Biochemist: Which surface of the target does this antibody Fv cover? The target is a thioredoxin from Balneolaceae.

Its sequence is: MNSARYFFLVSIIFWGMMAPGAVQAQETELTGPVTEKQILENDRIYEIYIDRYTPDSVAIDYLMNMKEPVKLMVFLGSWCRESKKYIPRLMKSLREADAKNIHVEYVGVNAQKNSPESFLNMHQIKYIPTVVVLKGDKEIGRIVEEPQQPIELELMEILEGRKN

The starting heavy and light chains are: VH: EVQLVQSGAEVKKPGSSVKVSCKASGYTFTKYLMHWVRQAPGQGLEWIGEISPYNGKTKYNQKFKDRATLTVDKSTSTAYMELSSLRSEDTAVYYCARDNFNQDKWGLDVWGQGTLVTVSS VL: DIQMTQSPSSVSASVGDRVTITCKASQSIDDLLAWYQQKPGKSPKLLIYKTFDLASGVPSRFSDSGSGTDFTLTISSLQPEDFATYFCQQFYSTPWTFGGGTKVEIK

Predicted complex (target, then binder):
Amino acid sequence: MNSARYFFLVSIIFWGMMAPGAVQAQETELTGPVTEKQILENDRIYEIYIDRYTPDSVAIDYLMNMKEPVKLMVFLGSWCRESKKYIPRLMKSLREADAKNIHVEYVGVNAQKNSPESFLNMHQIKYIPTVVVLKGDKEIGRIVEEPQQPIELELMEILEGRKN
Amino acid sequence: EVQLVQSGAEVKKPGSSVKVSCKASGYTFTKYLMHWVRQAPGQGLEWIGEISPYNGKTKYNQKFKDRATLTVDKSTSTAYMELSSLRSEDTAVYYCARDNFNQDKWGLDVWGQGTLVTVSS
Amino acid sequence: DIQMTQSPSSVSASVGDRVTITCKASQSIDDLLAWYQQKPGKSPKLLIYKTFDLASGVPSRFSDSGSGTDFTLTISSLQPEDFATYFCQQFYSTPWTFGGGTKVEIK
Repeated sequence: MNSARYFFLVSIIFWGMMAPGAVQAQETELTGPVTEKQILENDRIYEIYIDRYTPDSVAIDYLMNMKEPVKLMVFLGSWCRESKKYIPRLMKSLREADAKNIHVEYVGVNAQKNSPESFLNMHQIKYIPTVVVLKGDKEIGRIVEEPQQPIELELMEILEGRKN
Repeated sequence: EVQLVQSGAEVKKPGSSVKVSCKASGYTFTKYLMHWVRQAPGQGLEWIGEISPYNGKTKYNQKFKDRATLTVDKSTSTAYMELSSLRSEDTAVYYCARDNFNQDKWGLDVWGQGTLVTVSS
Repeated sequence: DIQMTQSPSSVSASVGDRVTITCKASQSIDDLLAWYQQKPGKSPKLLIYKTFDLASGVPSRFSDSGSGTDFTLTISSLQPEDFATYFCQQFYSTPWTFGGGTKVEIK
């Protein structure tokens, strides 16, 4: 029963299942805590979007003049189109503002959205990308998936206390 | 209404320079990248470079890096492309075009009417 | 430089025909591609930015597909105003290169 027919059928099934997925470019998935440098080195698209984006000047002026320490927990997927679209805009805005009072931690999330489990559960992350805005240990707001306005303006409104 | 209006046609001798203007109206000039593209007669489109009116940063097609200069004047919402050391193969229609990236789009969504630059002896 | 190869270079078609134009990148450009229409003596007009969004005022008979290296522009039912030259452009790596163009002519 371990004949060439059995191996042949397994090979056919394997080829069929791989063909649709094998065409897509799959570099390394980033899972767990990652640096901005690791994100940019993993996928050129981030620098492409950073280079082309022009941040809102009102938001930049606000971020530039911030006094209070703030932490951003940024959940992104290296596989995720919306992450590649919106997180570079956040990166660009923080660079342009030279936002010294904003500390950013990036967490890569796998395609199944179940790893890293502890980080996802701790912050109740259901959608990618998500930016959690913290003062000390307290969440003061978050930006989930597609912001309804430029992400730097959304961040500014959260920091001003105009958004829940 | 969003518009890009370019300066008029020019006839130039080899070795000289040309400066084409592109006046923007109907939108916030500093919010969008400005590109320059040329089209030789009967040929396709060739990207020359881009400039951010926000901070003046430029990128050039390496082919033109030593001869092309892109600038902006924020006070008049005008972009400029200067091409030096002109040759006959620089005869083309030169376009300015707005990059619509900030509205979550990839492409040059508004084009100027084009400026014919003819280089001949 | 990323080379964008369009085919065919020209196509003769009748009103009502389905027309398909292809654009192939020399390397993966993800989905960072735009399509333009140009009529003689006119500036190019943006038709499609990335593979699933139509520009403002573009008829729904225009669509595209593809990612990576192989892209198509489809006109589902050719109209008289669609006779023009069509270009693709990639936005992955500078220089932001254009395809060589496809001229759609009346048969």

Structural biologist: It covers a mostly helical patch and an adjoining loop. Target Ile45, Ile48 and Tyr49 offer hydrophobic surface, Arg52 meets several binder side chains, the loop runs from Tyr53 to Asp56, and Arg81, Lys85 and Arg89 add positive charge. Numbering is sequential along each chain, and I call binder residues heavy or light. All the structures and binding changes here are computed, not measured.

Biochemist: Would changing heavy Lys31 to Tyr, light Asp30 to Leu, light Phe52 to Asp and light Phe91 to Leu hurt the binder's grip?

Structural biologist: Yes, predicted binding weakens. Light Phe91 lies against target Arg52, which the smaller leucine only grazes. Heavy Tyr31 gains a hydrogen bond to target Asp56, while light Leu30 and Asp52 make no lasting contact. Losing an aromatic face beside arginine may be the cost, but that substitution is not isolated.

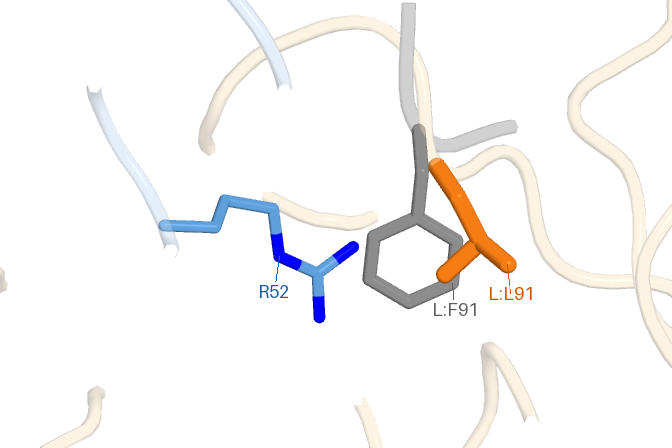
Light Phe91 to Leu beside target Arg52, with the old side chain gray, the new one orange and the target blue. Dashes in these pictures mark polar contacts in a single prediction; the description keeps to bonds found in a majority of the models.

Biochemist: Heavy Lys31 to Val, heavy Tyr54 to Arg, light Asp30 to Glu and light Tyr92 to Asn: keep or toss?

Structural biologist: Toss; modelled binding worsens. Heavy Arg54 forms a salt bridge with target Glu96, and heavy Val31 contacts little. However, light Asn92 trades the tyrosine's packing against target Arg44 and Ile48 for hydrogen bonds to Arg44, and light Glu30 approaches target Glu27 and Asp43. Lost packing and repulsion may outweigh the bridge.

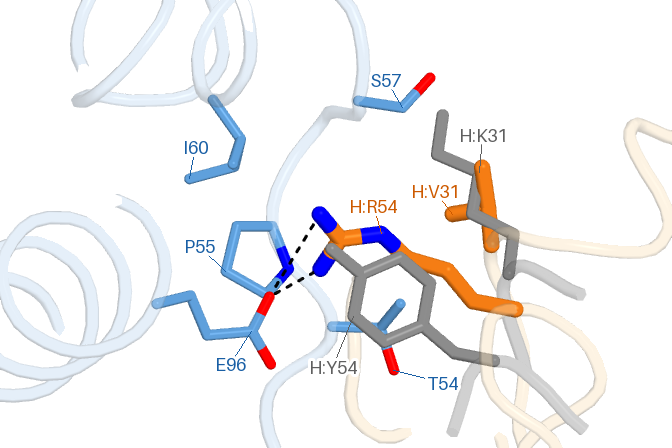
Heavy Tyr54 to Arg and Lys31 to Val, with target Thr54, Pro55 and Glu96.

Biochemist: Would you keep or drop heavy Lys31 to Tyr alone?

Structural biologist: Either way; predicted binding hardly shifts. The lysine brushes target Thr54, and the tyrosine merely skims Thr54 and Asp56. The starting design remains the parent, the basis for the next variant.

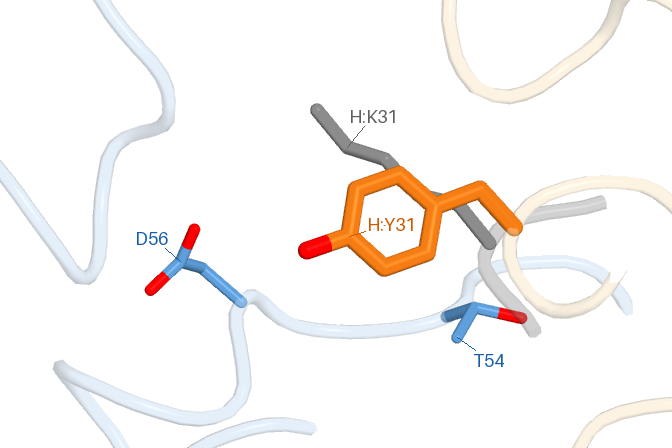
Heavy Lys31 to Tyr near target Thr54 and Asp56.

Biochemist: If a variant had heavy Lys31 to Leu, heavy Asp99 to Gly, light Lys50 to Leu and light Tyr92 to His, would it lose grip?

Structural biologist: Yes, its computed grip loosens greatly. It gives up heavy Asp99's salt bridge to target Arg52 and alters the ring lying against target Arg44 and Ile48. Either could matter, but the variant cannot be placed reliably, so its contacts are unknown.

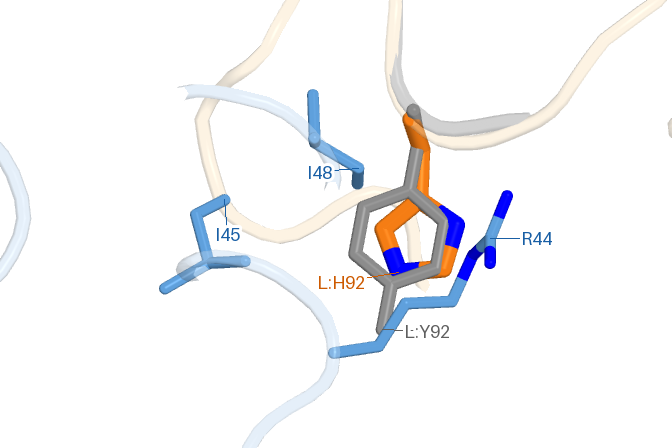
Light Tyr92 to His, laid onto the parent's pose, with target Arg44, Ile45 and Ile48.

Biochemist: Does the heavy Leu33 to Trp variant bind less well than the parent?

Structural biologist: No, about as well, by prediction. Tryptophan keeps the packing against target Arg52 and adds a hydrogen bond to its backbone, while heavy Lys57 pairs with target Asp51. The extra contacts bring no clear benefit here, so the parent stays.

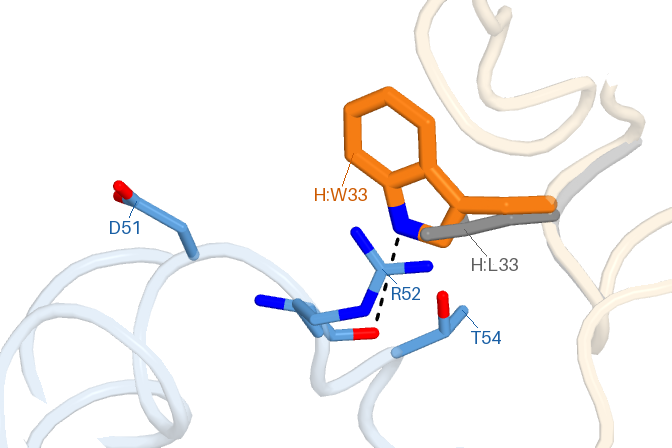
Heavy Leu33 to Trp beside target Asp51, Arg52 and Thr54.

Biochemist: Label this one gain, loss or neutral: heavy Thr30 to Ile, heavy Lys59 to Arg, heavy Phe101 to Gly and light Phe91 to Trp.

Structural biologist: A large predicted loss, with no trustworthy binding arrangement. In the parent, heavy Phe101 nestles among target Tyr49, Arg52 and Tyr53. Glycine removes that ring and may loosen CDR-H3, though the changes beside target Asp51 and Arg52, at heavy 59 and light 91, could contribute.

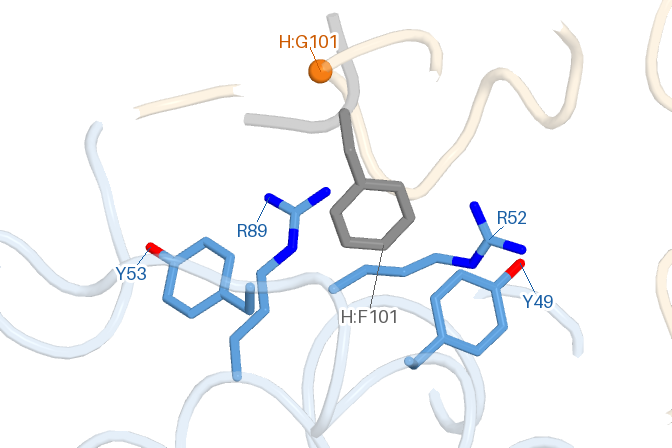
Heavy Phe101 to Gly, with target Tyr49, Arg52, Tyr53 and Arg89.

Biochemist: Would heavy Lys31 to Tyr with light Trp96 to Phe hurt the grip?

Structural biologist: No, binding is expected to hold steady. Light Trp96 has no stable contact, and phenylalanine only just reaches target Arg52. Heavy Tyr31 skims the target loop. Elsewhere, heavy Trp106 gains a hydrogen bond to target Tyr49, but light Asp30 nears the like-charged target Asp43. The parent is unchanged.

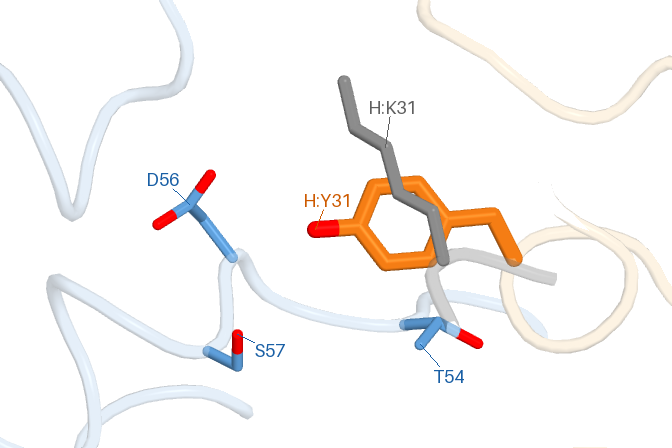
Heavy Lys31 to Tyr near target Thr54, Asp56 and Ser57.

Biochemist: Heavy Gly107 to Lys with light Tyr92 to Phe: keep or toss?

Structural biologist: Toss; predicted binding falls sharply, and no dependable pose emerges. Heavy Gly107 sits just within reach of target Arg52, so lysine may bring both crowding and repulsion. Light Phe92 retains the ring that meets target Arg44 and Ile48 in the parent, which makes it the milder suspect, although the missing hydroxyl could matter.

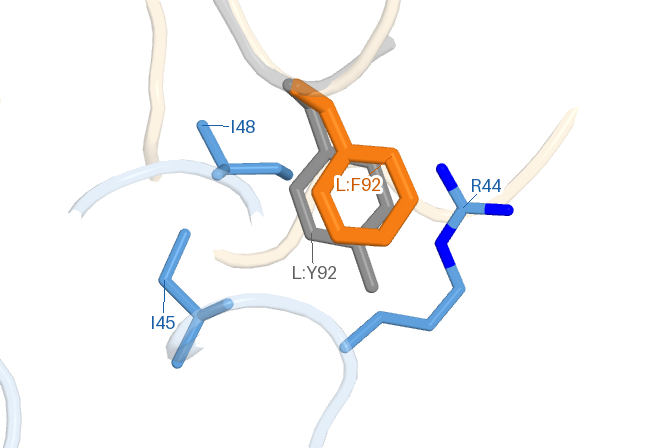
Light Tyr92 to Phe beside target Arg44, Ile45 and Ile48.

Biochemist: Would you keep or drop the variant with heavy Lys31 to Tyr, heavy Ser52 to His, heavy Tyr54 to Arg and light Trp96 to Phe?

Structural biologist: Keep it; predicted binding improves, and this becomes the parent. Heavy His52 packs against and hydrogen-bonds to target Thr54, where serine makes no lasting contact. Heavy Arg54 exchanges the tyrosine's packing on Thr54 for a hydrogen bond to the target Pro55 backbone and a salt bridge to Glu96. Heavy Tyr31 bonds to target Asp56, while light Phe96 and heavy Glu50 engage target Arg52. Since heavy Tyr31 and light Phe96 together are neutral, I infer that heavy His52, Arg54 or both tip the balance by supplying partners for the polar loop.

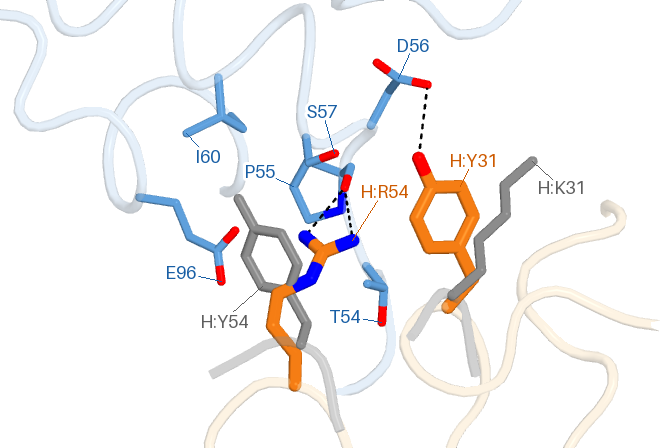
Heavy Tyr54 to Arg and Lys31 to Tyr, with target Thr54, Pro55, Asp56 and Glu96.

Biochemist: With heavy Tyr31 to Arg and heavy Arg54 to Tyr, would this parent lose grip?

Structural biologist: Yes, the modelled grip loosens. Heavy Arg31 rests against target Thr54 but lacks the hydrogen bond to Asp56. Heavy Tyr54 only grazes target Glu96, giving up both the salt bridge and the bond to Pro55. Heavy Asn102 also loses its packing against the target loop, so that edge of the interface seems less secure.

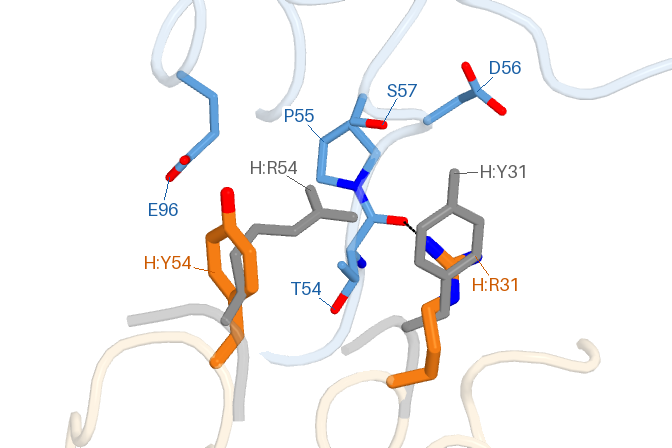
Heavy Tyr31 to Arg and Arg54 to Tyr, with target Thr54, Pro55, Asp56 and Glu96.

Biochemist: Does heavy Leu33 to Trp, on the current parent, make it bind less well?

Structural biologist: No, it is predicted to bind better, and the variant becomes the parent. Tryptophan again adds a backbone hydrogen bond to the packing against target Arg52, and heavy Lys57 pairs with target Asp51, though heavy Arg54 loses its bridge to target Glu96. The same substitution is neutral in the starting design, so its value appears to depend on the surrounding substitutions.

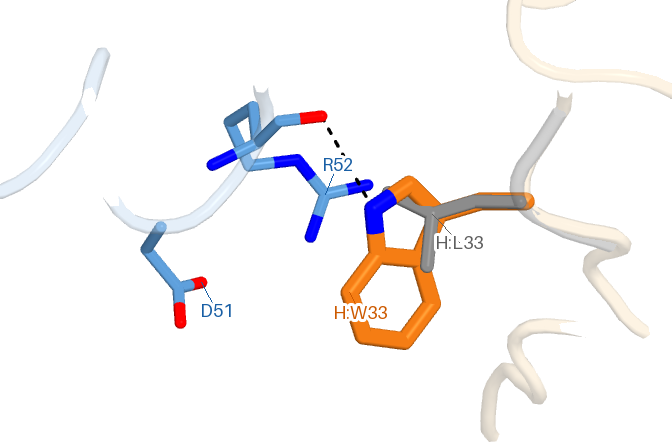
Heavy Leu33 to Trp beside target Asp51 and Arg52.

Biochemist: Label heavy Arg54 to Tyr alone: gain, loss or neutral?

Structural biologist: A large computed loss. Arginine donates a hydrogen bond to the target Pro55 backbone, whereas tyrosine finds no stable partner, and heavy Tyr31 loses its bond to the target Ser57 backbone. The parent already lacks the bridge to target Glu96, which suggests that arginine's value here lies in securing the loop.

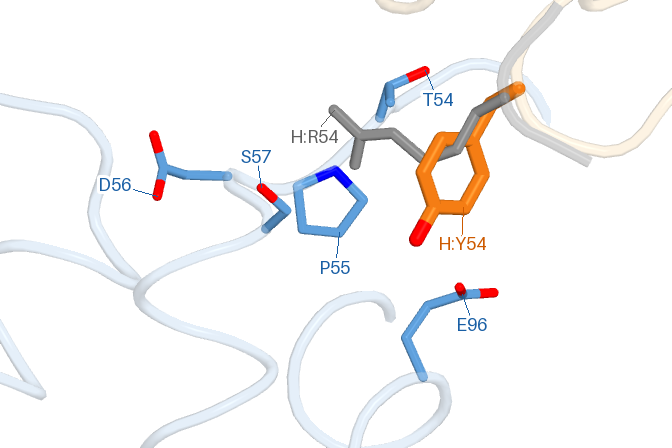
Heavy Arg54 to Tyr, with target Pro55, Ser57 and Glu96.

Biochemist: Would heavy His52 to Lys with light Lys50 to Tyr hurt the grip?

Structural biologist: Yes, binding is expected to weaken. Heavy Lys52 still lies against target Thr54, but loses histidine's hydrogen bond and brings positive charge near target Lys92. Light 50 merely swaps a faint contact with target Tyr49 for one with Arg81. The heavy substitution is the likelier cause, though the two are not separated.

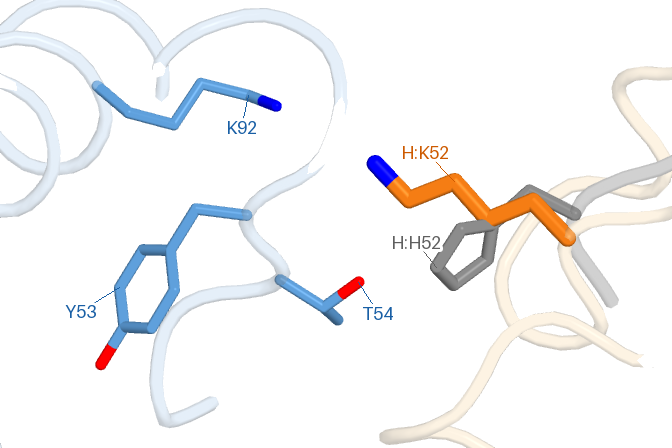
Heavy His52 to Lys, with target Tyr53, Thr54 and Lys92.

Biochemist: Heavy Trp33 to Ala with heavy Phe101 to Trp: keep or toss?

Structural biologist: Toss; modelled binding is far worse. Alanine loses both the packing and the backbone hydrogen bond at target Arg52, probably leaving a gap. Heavy Trp101 still meets target Tyr49 and Arg52 but no longer Tyr53, and heavy Tyr31 loses contacts with target Asp56 and Ser57. Heavy Arg54 regains its bridge to target Glu96, evidently too little to compensate.

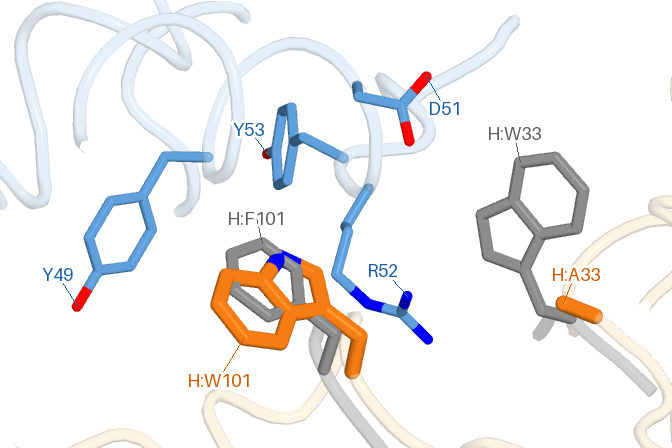
Heavy Phe101 to Trp and Trp33 to Ala, with target Tyr49, Asp51, Arg52 and Tyr53.

Biochemist: Would you keep or drop light Phe52 to Gly with light Asp53 to Asn?

Structural biologist: Keep it; predicted binding improves, and both substitutions join the parent. Neither CDR-L2 position holds onto the target, before or after. Heavy Tyr31 gains packing against target Thr54, but heavy His35 and Asp99 lose their bonds to target Arg52, and heavy Phe101 loses its packing against target Tyr49. The contacts do not explain this gain.

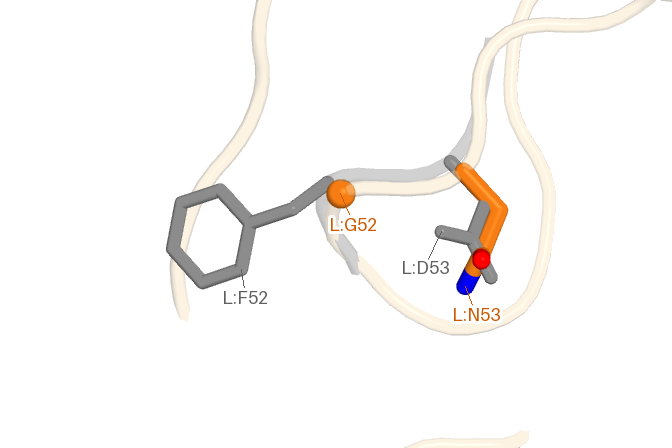
Light Phe52 to Gly and Asp53 to Asn, with no target residue near enough to draw.

Biochemist: If a variant had heavy Lys59 to His, heavy Phe101 to Gln, light Tyr92 to Leu and light Ser93 to Gln, would it lose grip?

Structural biologist: Yes, its computed grip slackens. Heavy His59 loses the salt bridge to target Asp51. Light Leu92 keeps target Ile48 but lets go of Arg44, and light Gln93 engages nothing consistently. Heavy Gln101 hydrogen-bonds to target Arg52 but offers it no aromatic face. The lost bridge and rings may share the blame.

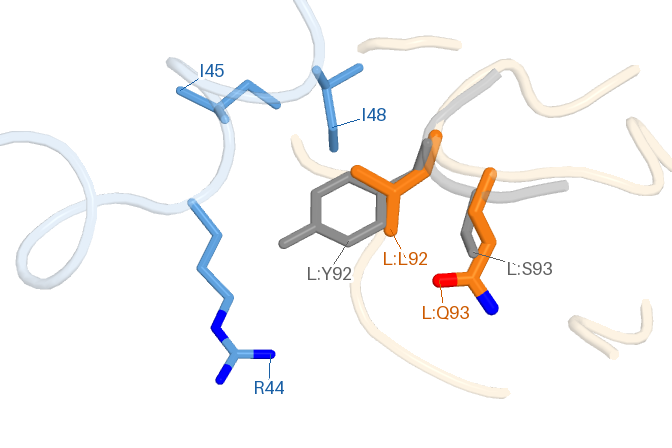
Light Tyr92 to Leu and Ser93 to Gln, with target Arg44, Ile45 and Ile48.

Biochemist: Does the variant with heavy Arg54 to Tyr, heavy Phe101 to Tyr, heavy Asp104 to Lys and light Tyr92 to Met bind less well than the parent?

Structural biologist: Yes, far less well by prediction, and its placement is too uncertain to give contacts. Heavy Arg54 to Tyr is costly by itself in the previous parent. Heavy Asp104 pairs with target Lys85, so lysine there could turn attraction into repulsion. The other two substitutions may disturb packing at target Arg52, Arg44 and Ile48.

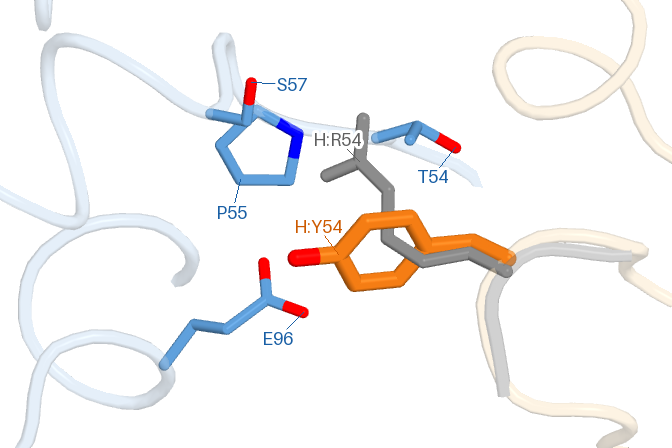
Heavy Arg54 to Tyr, laid onto the parent's pose, with target Thr54, Pro55, Ser57 and Glu96.

Biochemist: Which design comes out best overall?

Structural biologist: The one carrying heavy Tyr31, Trp33, His52 and Arg54 with light Gly52, Asn53 and Phe96. Its predicted binding is far better than the starting design's, and its interface is modelled with confidence.

Its chains are: VH: EVQLVQSGAEVKKPGSSVKVSCKASGYTFTYYWMHWVRQAPGQGLEWIGEIHPRNGKTKYNQKFKDRATLTVDKSTSTAYMELSSLRSEDTAVYYCARDNFNQDKWGLDVWGQGTLVTVSS VL: DIQMTQSPSSVSASVGDRVTITCKASQSIDDLLAWYQQKPGKSPKLLIYKTGNLASGVPSRFSDSGSGTDFTLTISSLQPEDFATYFCQQFYSTPFTFGGGTKVEIK

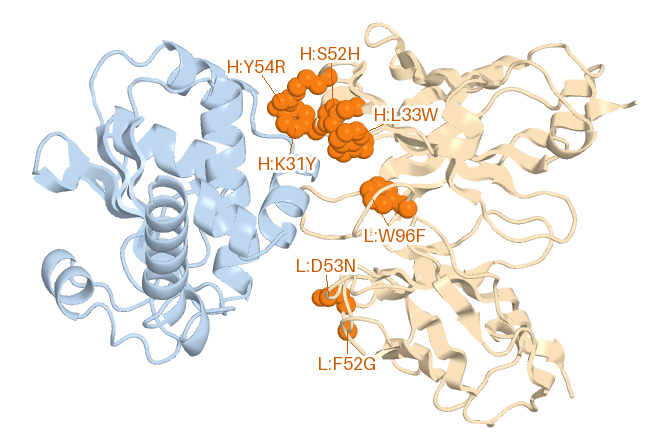
The final complex, with the target pale blue, the binder pale orange and the side chains that differ from the start as orange spheres.

Biochemist: So what does this target want from a binder?

Structural biologist: The predictions favor surrounding target Arg52 with aromatic side chains, here heavy Trp33, Phe101 and Trp106 and light Phe96, plus an acid such as heavy Glu50. Rings suit arginine's flat, positively charged end. Along target Thr54 to Ser57, they favor hydrogen-bonding partners: heavy Tyr31, His52, Asn102 and especially Arg54. Only heavy Trp33 and Arg54 show a benefit in single substitutions, and the tryptophan's depends on its setting.

Around that core, the favored design keeps light Tyr92 against target Arg44 and Ile48, heavy Lys57 and Lys59 paired with target Asp51, and acids at heavy 104 and light 31 facing target Lys85 and Arg81. The predictions argue against tyrosine at heavy 54 once arginine holds the loop. More tentatively, since these changes come in groups, they discourage tiny side chains at heavy 33 or 101, replacing light Phe91 or Tyr92, and putting lysine at heavy 52, 104 or 107, near the target's own positive charges.